Side-chain requirements of a minibinder against a Lawsonella Asp23/Gls24 protein

The target was an envelope stress response protein of the Asp23/Gls24 family from Lawsonella. Its binding site comprised an exposed β-strand edge, an adjacent helix and nearby loops.

Target sequence: MTTVPFTLTDDLAAQLAAAVSQVPGVDHLDGGRFGETSTYTPTGIVKGISYDADTRRIRVAIAVRWPHNLIKVAQAVRRALYRGVPVPIDVYINDLVVPAAESHT

Starting minibinder, 92 residues: ESAGAKLKPRIVRDDDGVQYVAISVTEDDNSFVIYINMSAPRSSKKDVEIGFYIGKDEDGKPMVFLLIRVREGDETRLYVFPISDDDFRERD

Structure prediction before any mutation:
């Protein structure tokens, strides 16, 4: 009897997304220009979280807020998640958000 | 040379032709890859451009350079950040 294969459920995807959003330096989860890193469920879309069954890895896609260090933010994201899943996590940085000055005052 | 803190950046391309800087990281006997999308910038502001190139440090080892160009009116600022093992260590 083999163990049950890992499945990225709707609830788990939402929990991972919430945890990622709390990591300092993450501006938002960013599923890519075409939503290529998203989990599509009957109840909605969890952007920035997907599971690649061929490689058995979770992909987490984020936009990092300047001036946070891209590598340190990515490491913190992995650390926030890896104990909660039985598969490795790769982090994709799809954008770097630089705050814009407001045009008044 | 430290045994546990090497970064090995490389350029990879996915099936759609999107290029990434891929950085392999090993922590606590686990490995993962950080992919930085080189097709950026698609940020919400057109006055900010993000670029990357792979060069070499003083010892000839591969190093990733993150470049950020910010335009504010007639002024342009260019920020250059090397991404190396030293950026991940407890020093500076």
């Amino acid at each position: 009897m083999t163990t049950v294969p890992f499945t990225l459920t709707d609830d788990l995807a939402a929990q991972l997304a919430a945890a990622v959003s709390q990591v300092p330096g993450v501006d938002h989860l960013d599923g890519g220009r075409f939503g290529e890193t998203s989990t599509y469920t009957p109840t909605g879309i969890v952007k920035g979280i997907s599971y690649d069954a061929d490689t058995r890895r979770i992909r987490v896609a984020i936009a990092v807020r300047w001036p946070h260090n891209l590598i340190k933010v990515a490491q913190a994201v992995r650390r926030a998640l890896y104990r909660g899943v039985p598969v490795p996590i790769d982090v994709y940085i799809n954008d770097l958000v630089v705050p814009a000055a407001e045009s008044h005052t | 040379e430290s045994a546990g803190a090497k970064l090995k950046p490389r350029i990879v391309r996915d099936d759609d032709g999107v290029q990434y800087v891929a950085i392999s990281v090993t922590e606590d006997d686990n490995s993962f890859v950080i992919y930085i999308n080189m097709s950026a910038p698609r940020s919400s502001k057109k006055d900010v451009e993000i670029g990357f190139y792979i060069g070499k440090d003083e010892d000839g080892k591969p190093m990733v350079f993150l470049l950020i160009r910010v335009r504010e009116g007639d002024e342009t600022r260019l920020y250059v950040f090397p991404i190396s093992d030293d950026d991940f260590r407890e020093r500076d």

All structures and binding outcomes here were predicted from models of the interface, and none was measured.

Target residues are labelled as such, and all others belong to the binder. In the starting design, V33, Y35 and N37 of strand 3 paired through their backbones with target V91 and I93. Hydrophobic side chains covered target W66, L70, I71 and L96, while E27 formed salt bridges with target R78 and R79. Each round applied changes to the best design so far, the incumbent, and was judged against it.

1. The first round tested S39P+I50V. The loop residue S39 grazed target R33, and I50 in strand 4 lay against target L96. The variant was predicted to bind worse, and the starting design was kept. It could not be placed reliably on the target, so its contacts were unknown. A stiffer loop or thinner cover for target L96 may have been responsible.

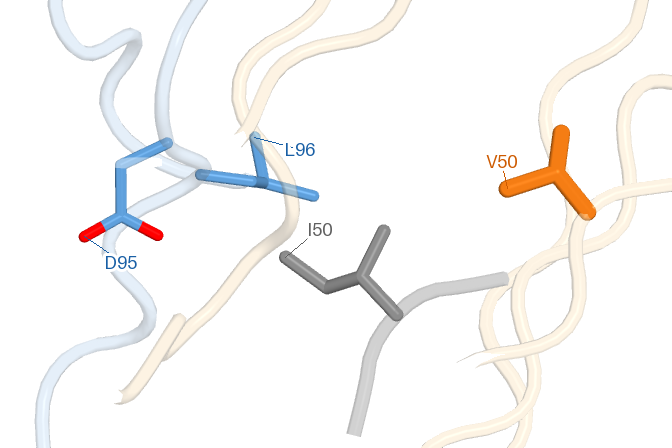
I50V, overlaid on the earlier pose near target D95 and L96, with the old side chain gray, the new one orange and target residues blue. The close-ups each come from a single predicted structure, whose polar contacts are dashed; the text follows the consensus of the predictions, so the two can differ.

2. In N30E+V70I, N30 of strand 3 had only brushed target R78 and Y82, and V70 of strand 5 had no stable contact. The variant was predicted to bind better and became the incumbent. E30 formed a salt bridge with target R78, and I70 reached target W66 and V98. Both changes plausibly helped, one pairing an acid with the basic helix and the other extending a nonpolar side chain toward a hydrophobic patch.

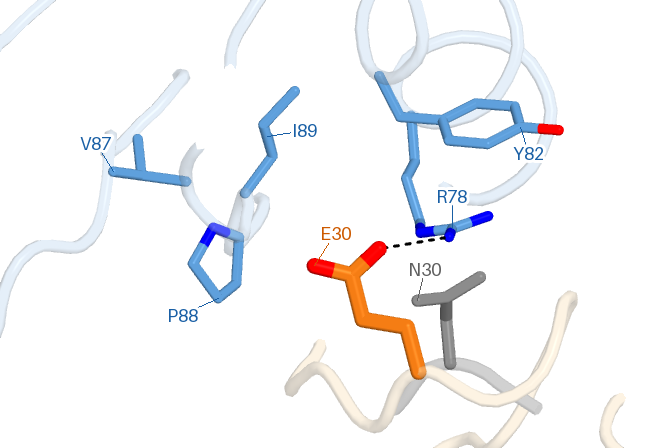
N30E with target R78, Y82 and P88.

3. The next round combined S2N+F32Y+A40R. F32 in strand 3 rested on target R78, whereas the loop residues S2 and A40 had no lasting contacts. This design was expected to be a much stronger binder, and all three changes were carried forward. Y32 stayed on target R78, R40 grazed target N94, and N2 remained free. R42 gained contact with target D95 and V48 with target L96, although I34 left target I71 and E27 lost a backbone hydrogen bond to target R78. Better seating along the end of the target strand may explain the gain, but no single change could be credited.

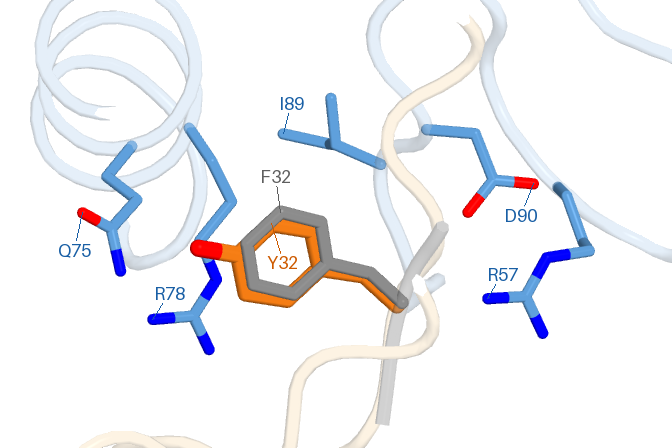
F32Y with target R57, Q75 and R78.

4. L7T+S31E+I83L altered L7 in strand 1, which skimmed target I71 and Q75; S31 in strand 3, which skimmed target R57 and P88; and I83, a loop residue against target I71. The variant scored below the incumbent. T7 lost contact, E31 made a backbone hydrogen bond to target R57, and L83 still met target I71. R42 left target D95, a possible cost that could not be traced to one change.

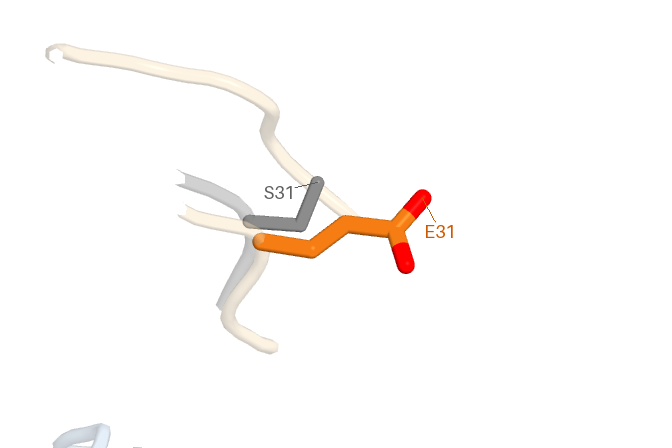
S31E, with no target residue near enough to be drawn.

5. V33S+S43K replaced V33, whose backbone bonded to target D90 and V91, and S43, a loop residue in slight contact with target D95. The pair was predicted to be deleterious and was discarded. S33 kept the backbone bonds, while K43 made no stable contact. Serine favors β-structure less than valine does, so the pairing strand may have been destabilized.

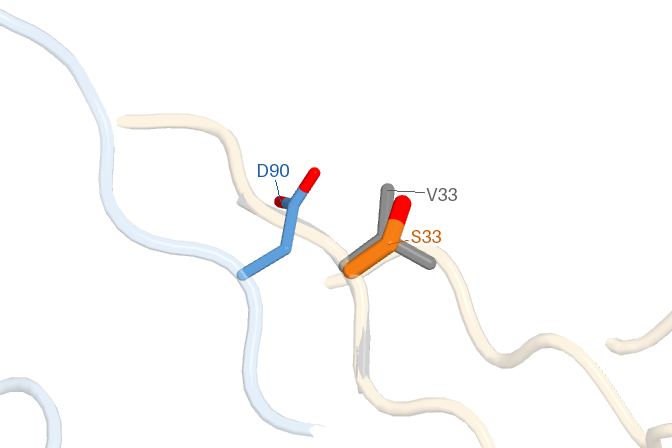
V33S beside target D90.

6. In V18I+I83L, V18 of strand 2 had no regular partner, and I83 lay on target I71. The design was predicted to bind worse. I18 brushed target E36 and L83 retained target I71, but R42 lost target D95. These small differences did not clearly explain the outcome.

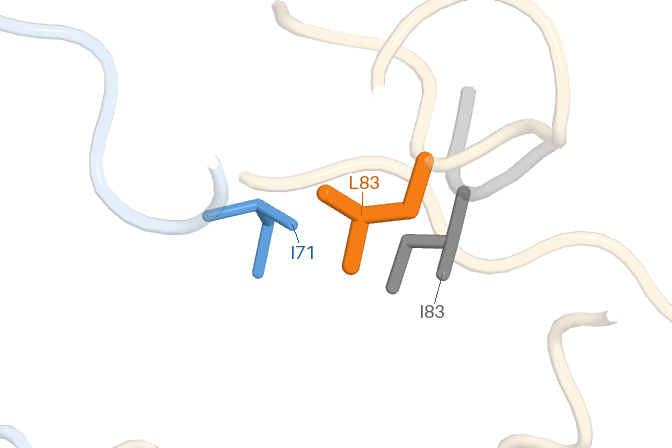
I83L beside target I71.

7. I68V+I83L paired the same change next to target I71 with one at I68, a strand 5 residue spanning target W66 and L96. The variant scored far below the incumbent. V68 kept both partners, but L83 disengaged, V48 lost target L96 and R42 lost target D95. Since earlier variants bearing I83L had suffered less, shortening residue 68 may have loosened the hydrophobic cluster.

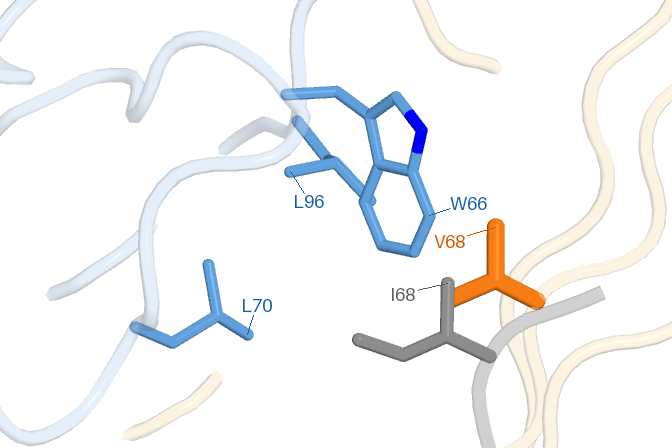
I68V with target W66, L70 and L96.

8. S43K+S44D+G51K changed two loop serines and a strand 4 glycine, of which only S43 touched the target, lightly, at its D95. The result was expected to be a much weaker binder. None of the new side chains found a steady partner, while R42 left target D95 and I83 left target I71. The added charges, or the bulk replacing glycine, probably acted indirectly through the binder's shape.

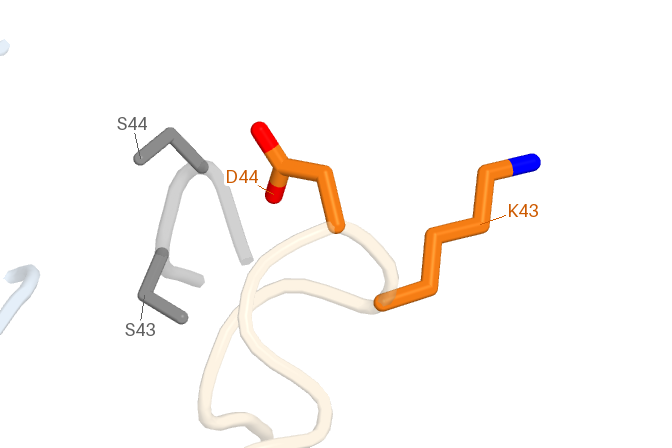
S43K and S44D, with the old binder overlaid on the new pose and no target residue within drawing range.

9. R42S+S44D+I50Q involved the loop residue R42, which lay against target D95, the unengaged S44, and I50, which covered target L96. The combination was predicted to be strongly deleterious. S42 and Q50 lost those contacts, and D44 merely grazed target V97. V48 also left target L96, and I70 left target W66. A polar amide probably suited this nonpolar cluster poorly, though removing the arginine may have contributed.

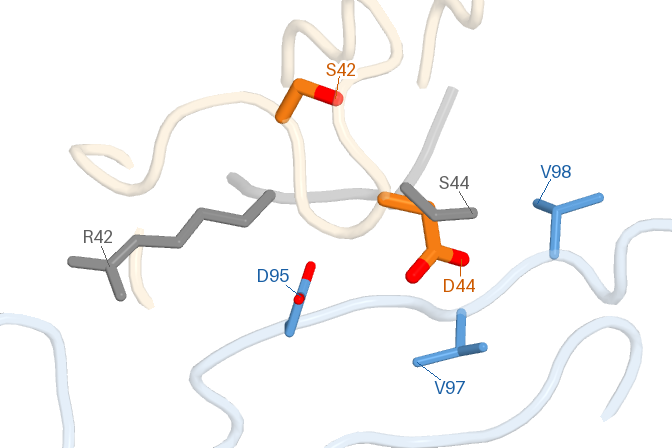
R42S and S44D with target D95, V97 and V98.

10. S44D+D47V+E90D changed three loop residues that lacked stable target contacts. The variant scored below the incumbent, although all three new residues engaged. D44 hydrogen-bonded to the backbone of target V98, V47 met target L96, and D90 formed a salt bridge with target K72. However, V48 lost target L96 and V98, and R42 lost target D95, suggesting that the new contacts displaced more useful ones.

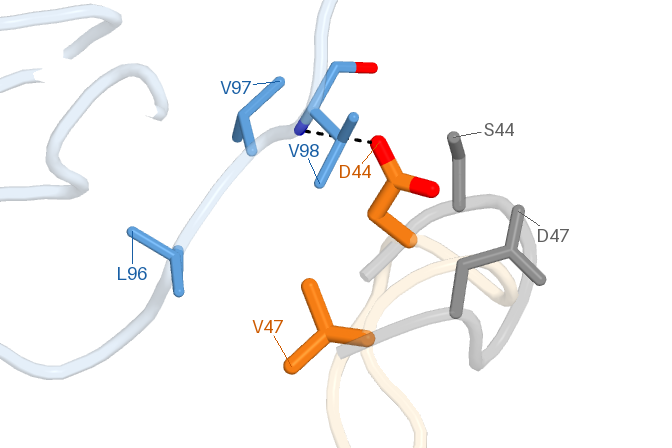
S44D and D47V with target L96, V97 and V98.

11. S31E+V33S+R42S regrouped earlier changes. S31 had skimmed target R57 and P88, V33 had backbone bonds to target D90 and V91, and R42 rested on target D95. Binding was predicted to be far worse. E31 gained a backbone hydrogen bond to target R57 and S33 preserved the pairing, but S42 scarcely reached target D95. A less stable strand and a reduced loop contact may have compounded each other.

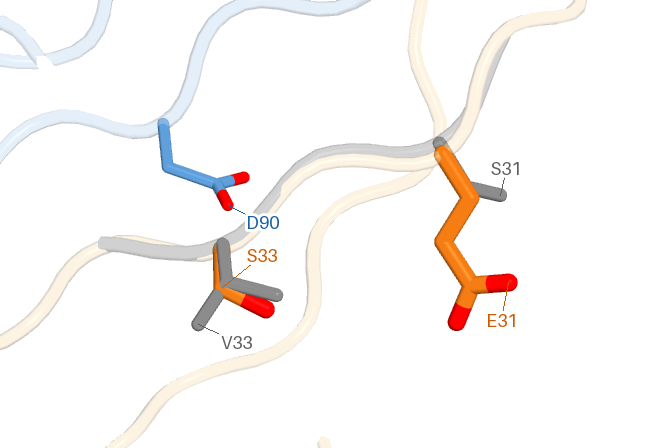
V33S and S31E, with target D90.

12. I83L+E90D made two conservative loop changes, at I83 against target I71 and at the unengaged E90. The design was expected to be a weaker binder. L83 only grazed target I71, and D90 formed no salt bridge this time. All four variants containing I83L had fallen short, which suggested a preference for isoleucine's shape, although that change was never tested alone.

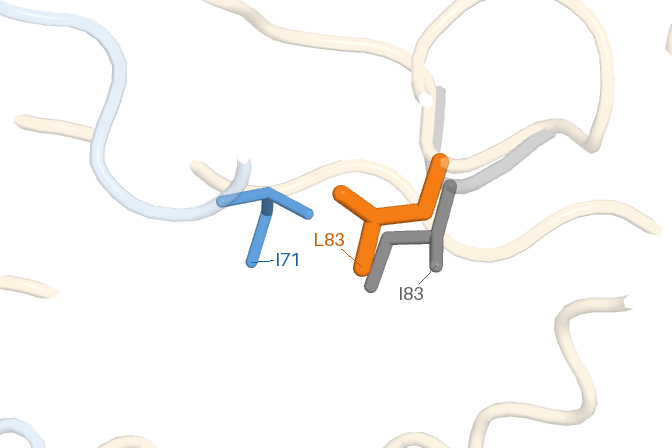
I83L and the neighboring target I71.

13. L66Q+S84V altered a strand 5 leucine and a loop serine, neither in steady contact with the target in the incumbent. The variant scored far below it. Q66 lay against target L70 and V84 stayed free. N37 lost its hydrogen bond to target N94, R42 left target D95, and V48 left target L96. Placing a polar group among hydrophobic side chains may have disturbed both the binder's packing and its fit.

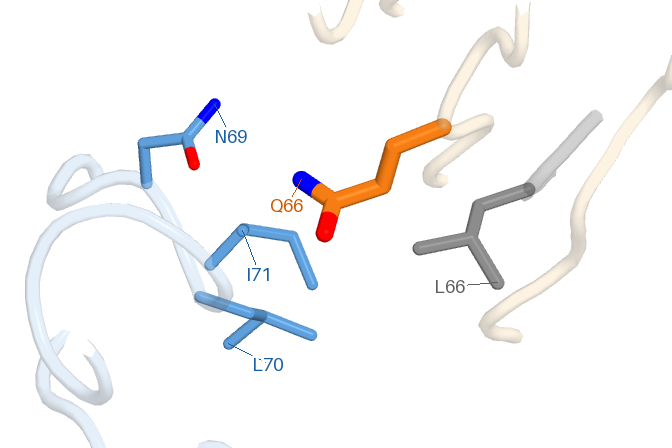
L66Q with target N69, L70 and I71.

14. Both changes in S31L+I34V fell in strand 3, where S31 brushed target R57 and P88 and I34 sat on target A74. They were predicted to be strongly deleterious. L31 hardly touched target R57 and V34 kept target A74, but I83 lost target I71 and R42 lost target D95. Valine may have underfilled the space against the helix, though its effect could not be separated from that of S31L.

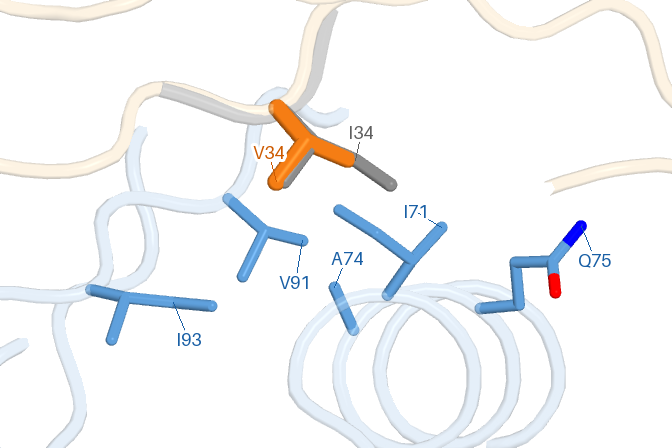
I34V with target I71, A74, V91 and I93.

15. D16E+E27R+I36L changed the unengaged loop residue D16; E27 in strand 2, which hydrogen-bonded to target Q75 and formed a salt bridge with target R79; and I36 in strand 3, which contacted target L70. The design was predicted to bind much worse, and its pose shifted. R27 only grazed target Q75, L36 moved to target I93, and E16 remained free. Hydrophobic contacts made by I23, V48 and I70 were also lost. Repulsion between R27 and the arginines of the target helix was a likely contributor.

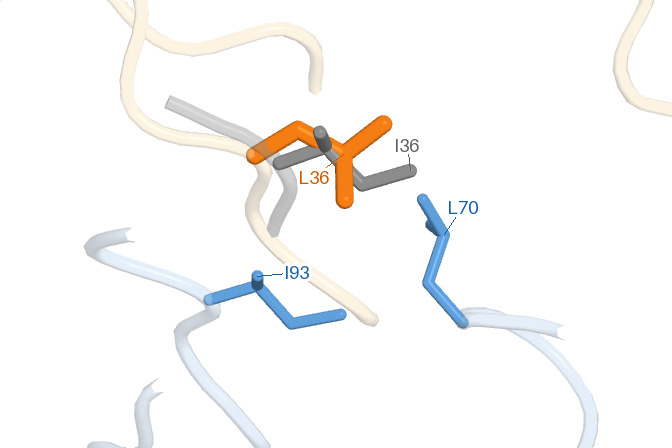
I36L with target L70 and I93.

16. E30D+Y32W+N37G lay wholly in strand 3. E30 had paired with target R78 and touched target Y82, Y32 rested on target R78, and N37 bonded to target I93 and N94. The variant scored far below the incumbent. W32 spread over target A74, Q75, R78 and V91. D30 kept the salt bridge but lost target Y82, and G37 kept only the backbone bond to target I93. Glycine's flexibility and the lost contacts may have outweighed the larger ring's coverage, or the ring itself may have fitted poorly.

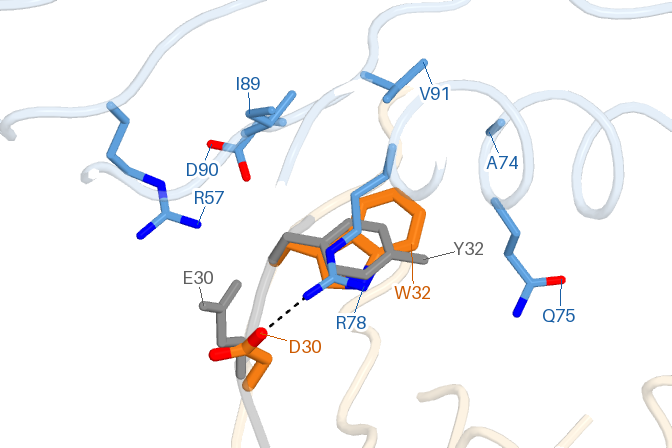
Y32W and E30D with target A74, Q75, R78 and V91.

17. In Y35D+R40K, Y35 had lain over target D90 and Y92 at the center of the strand pairing, and R40 had brushed target N94. The pair was predicted to be deleterious. D35 retained the backbone bonds and target Y92 but lost target D90, K40 disengaged, and Y20 left target Y92. Exchanging an aromatic ring for an acid beside target D90 was probably unfavorable, despite new loop contacts elsewhere.

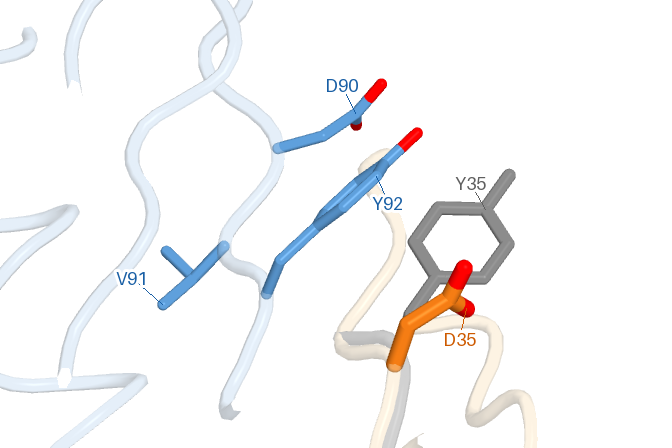
Y35D with target D90, V91 and Y92.

18. D14Y+V25Y+F88Y introduced three tyrosines. D14 in strand 1 had no partner, V25 in strand 2 skimmed target Q75, and the loop residue F88 lay on target N69. The design was expected to be a weaker binder. Y14 stayed free and Y88 kept target N69. Y25 pressed against target Q75 and, like Y32, hydrogen-bonded to target R78, whose salt bridge with E30 disappeared. The tyrosines may have drawn that arginine from a better partner.

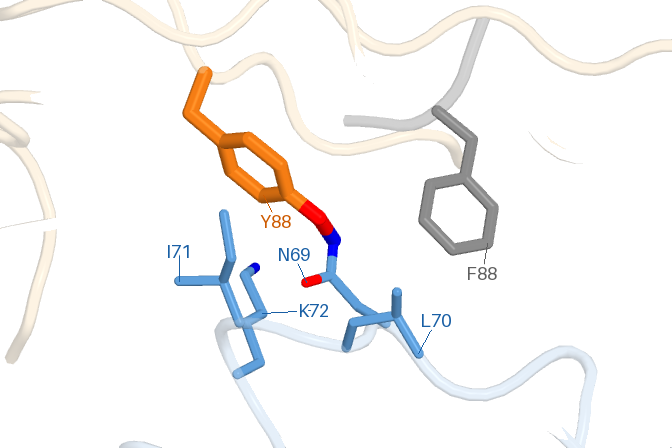
F88Y with target N69, L70, I71 and K72, the old binder overlaid on the new pose.

19. D86Y+F88L changed the unengaged loop residue D86 together with F88, which contacted target N69. The variant was predicted to bind worse. Y86 settled against target K72, but L88 had no stable contact and R42 left target D95. The new ring apparently did not compensate for these losses.

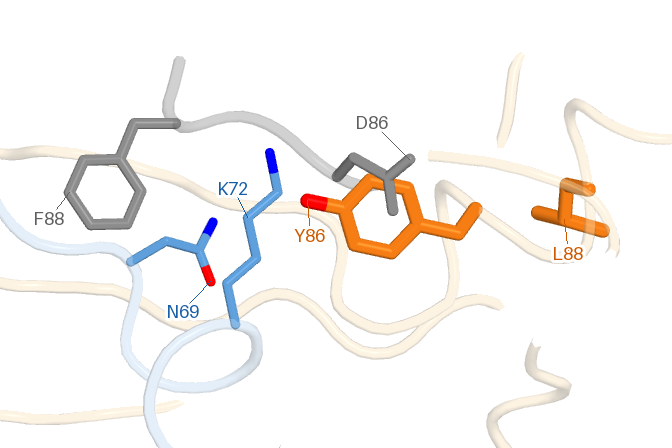
F88L and D86Y with target N69 and K72, the old binder overlaid on the new pose.

The best design overall was that of round 3, carrying S2N+N30E+F32Y+A40R+V70I. It was predicted to bind far better than the starting design, and its interface was modelled with confidence.

Final sequence: ENAGAKLKPRIVRDDDGVQYVAISVTEDDESYVIYINMSRPRSSKKDVEIGFYIGKDEDGKPMVFLLIRIREGDETRLYVFPISDDDFRERD

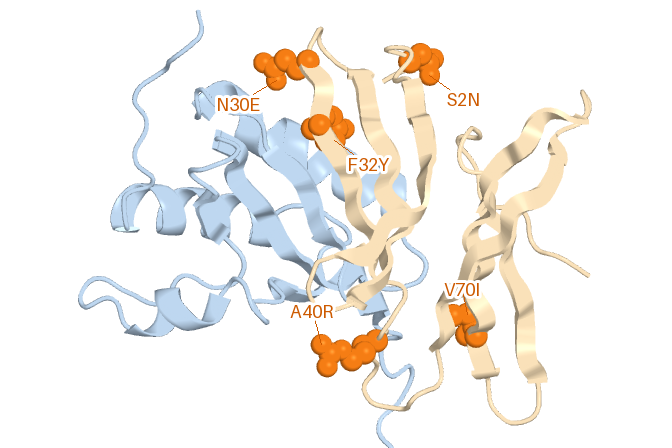
The final complex, with the target pale blue, the binder pale orange and side chains that differ from the start as orange spheres.

The predictions favored a binder that paired residues 33, 35 and 37 with target V91 and I93. The preferred side chains were a strand-forming valine at 33, an aromatic ring at 35 over target D90 and Y92, and asparagine at 37 for target N94. Along the helix, they favored glutamates at 27 and 30 for target R79 and R78, tyrosine at 32 against target R78, and isoleucines at 34, 36 and 83 for target A74, L70 and I71, respectively. V48, I50, I68, I70, Y79 and F81 supplied nonpolar cover for target W66, L96 and V98, while R42 rested on target D95 and F88 on target N69.

Because changes were always combined, preferences at single positions remained inferences. The predictions disfavored polar or shorter side chains in the hydrophobic cluster, a positive charge facing the helix arginines, and serine, aspartate or glycine at the strand-pairing positions. They also argued against gaining new contacts at the expense of established ones.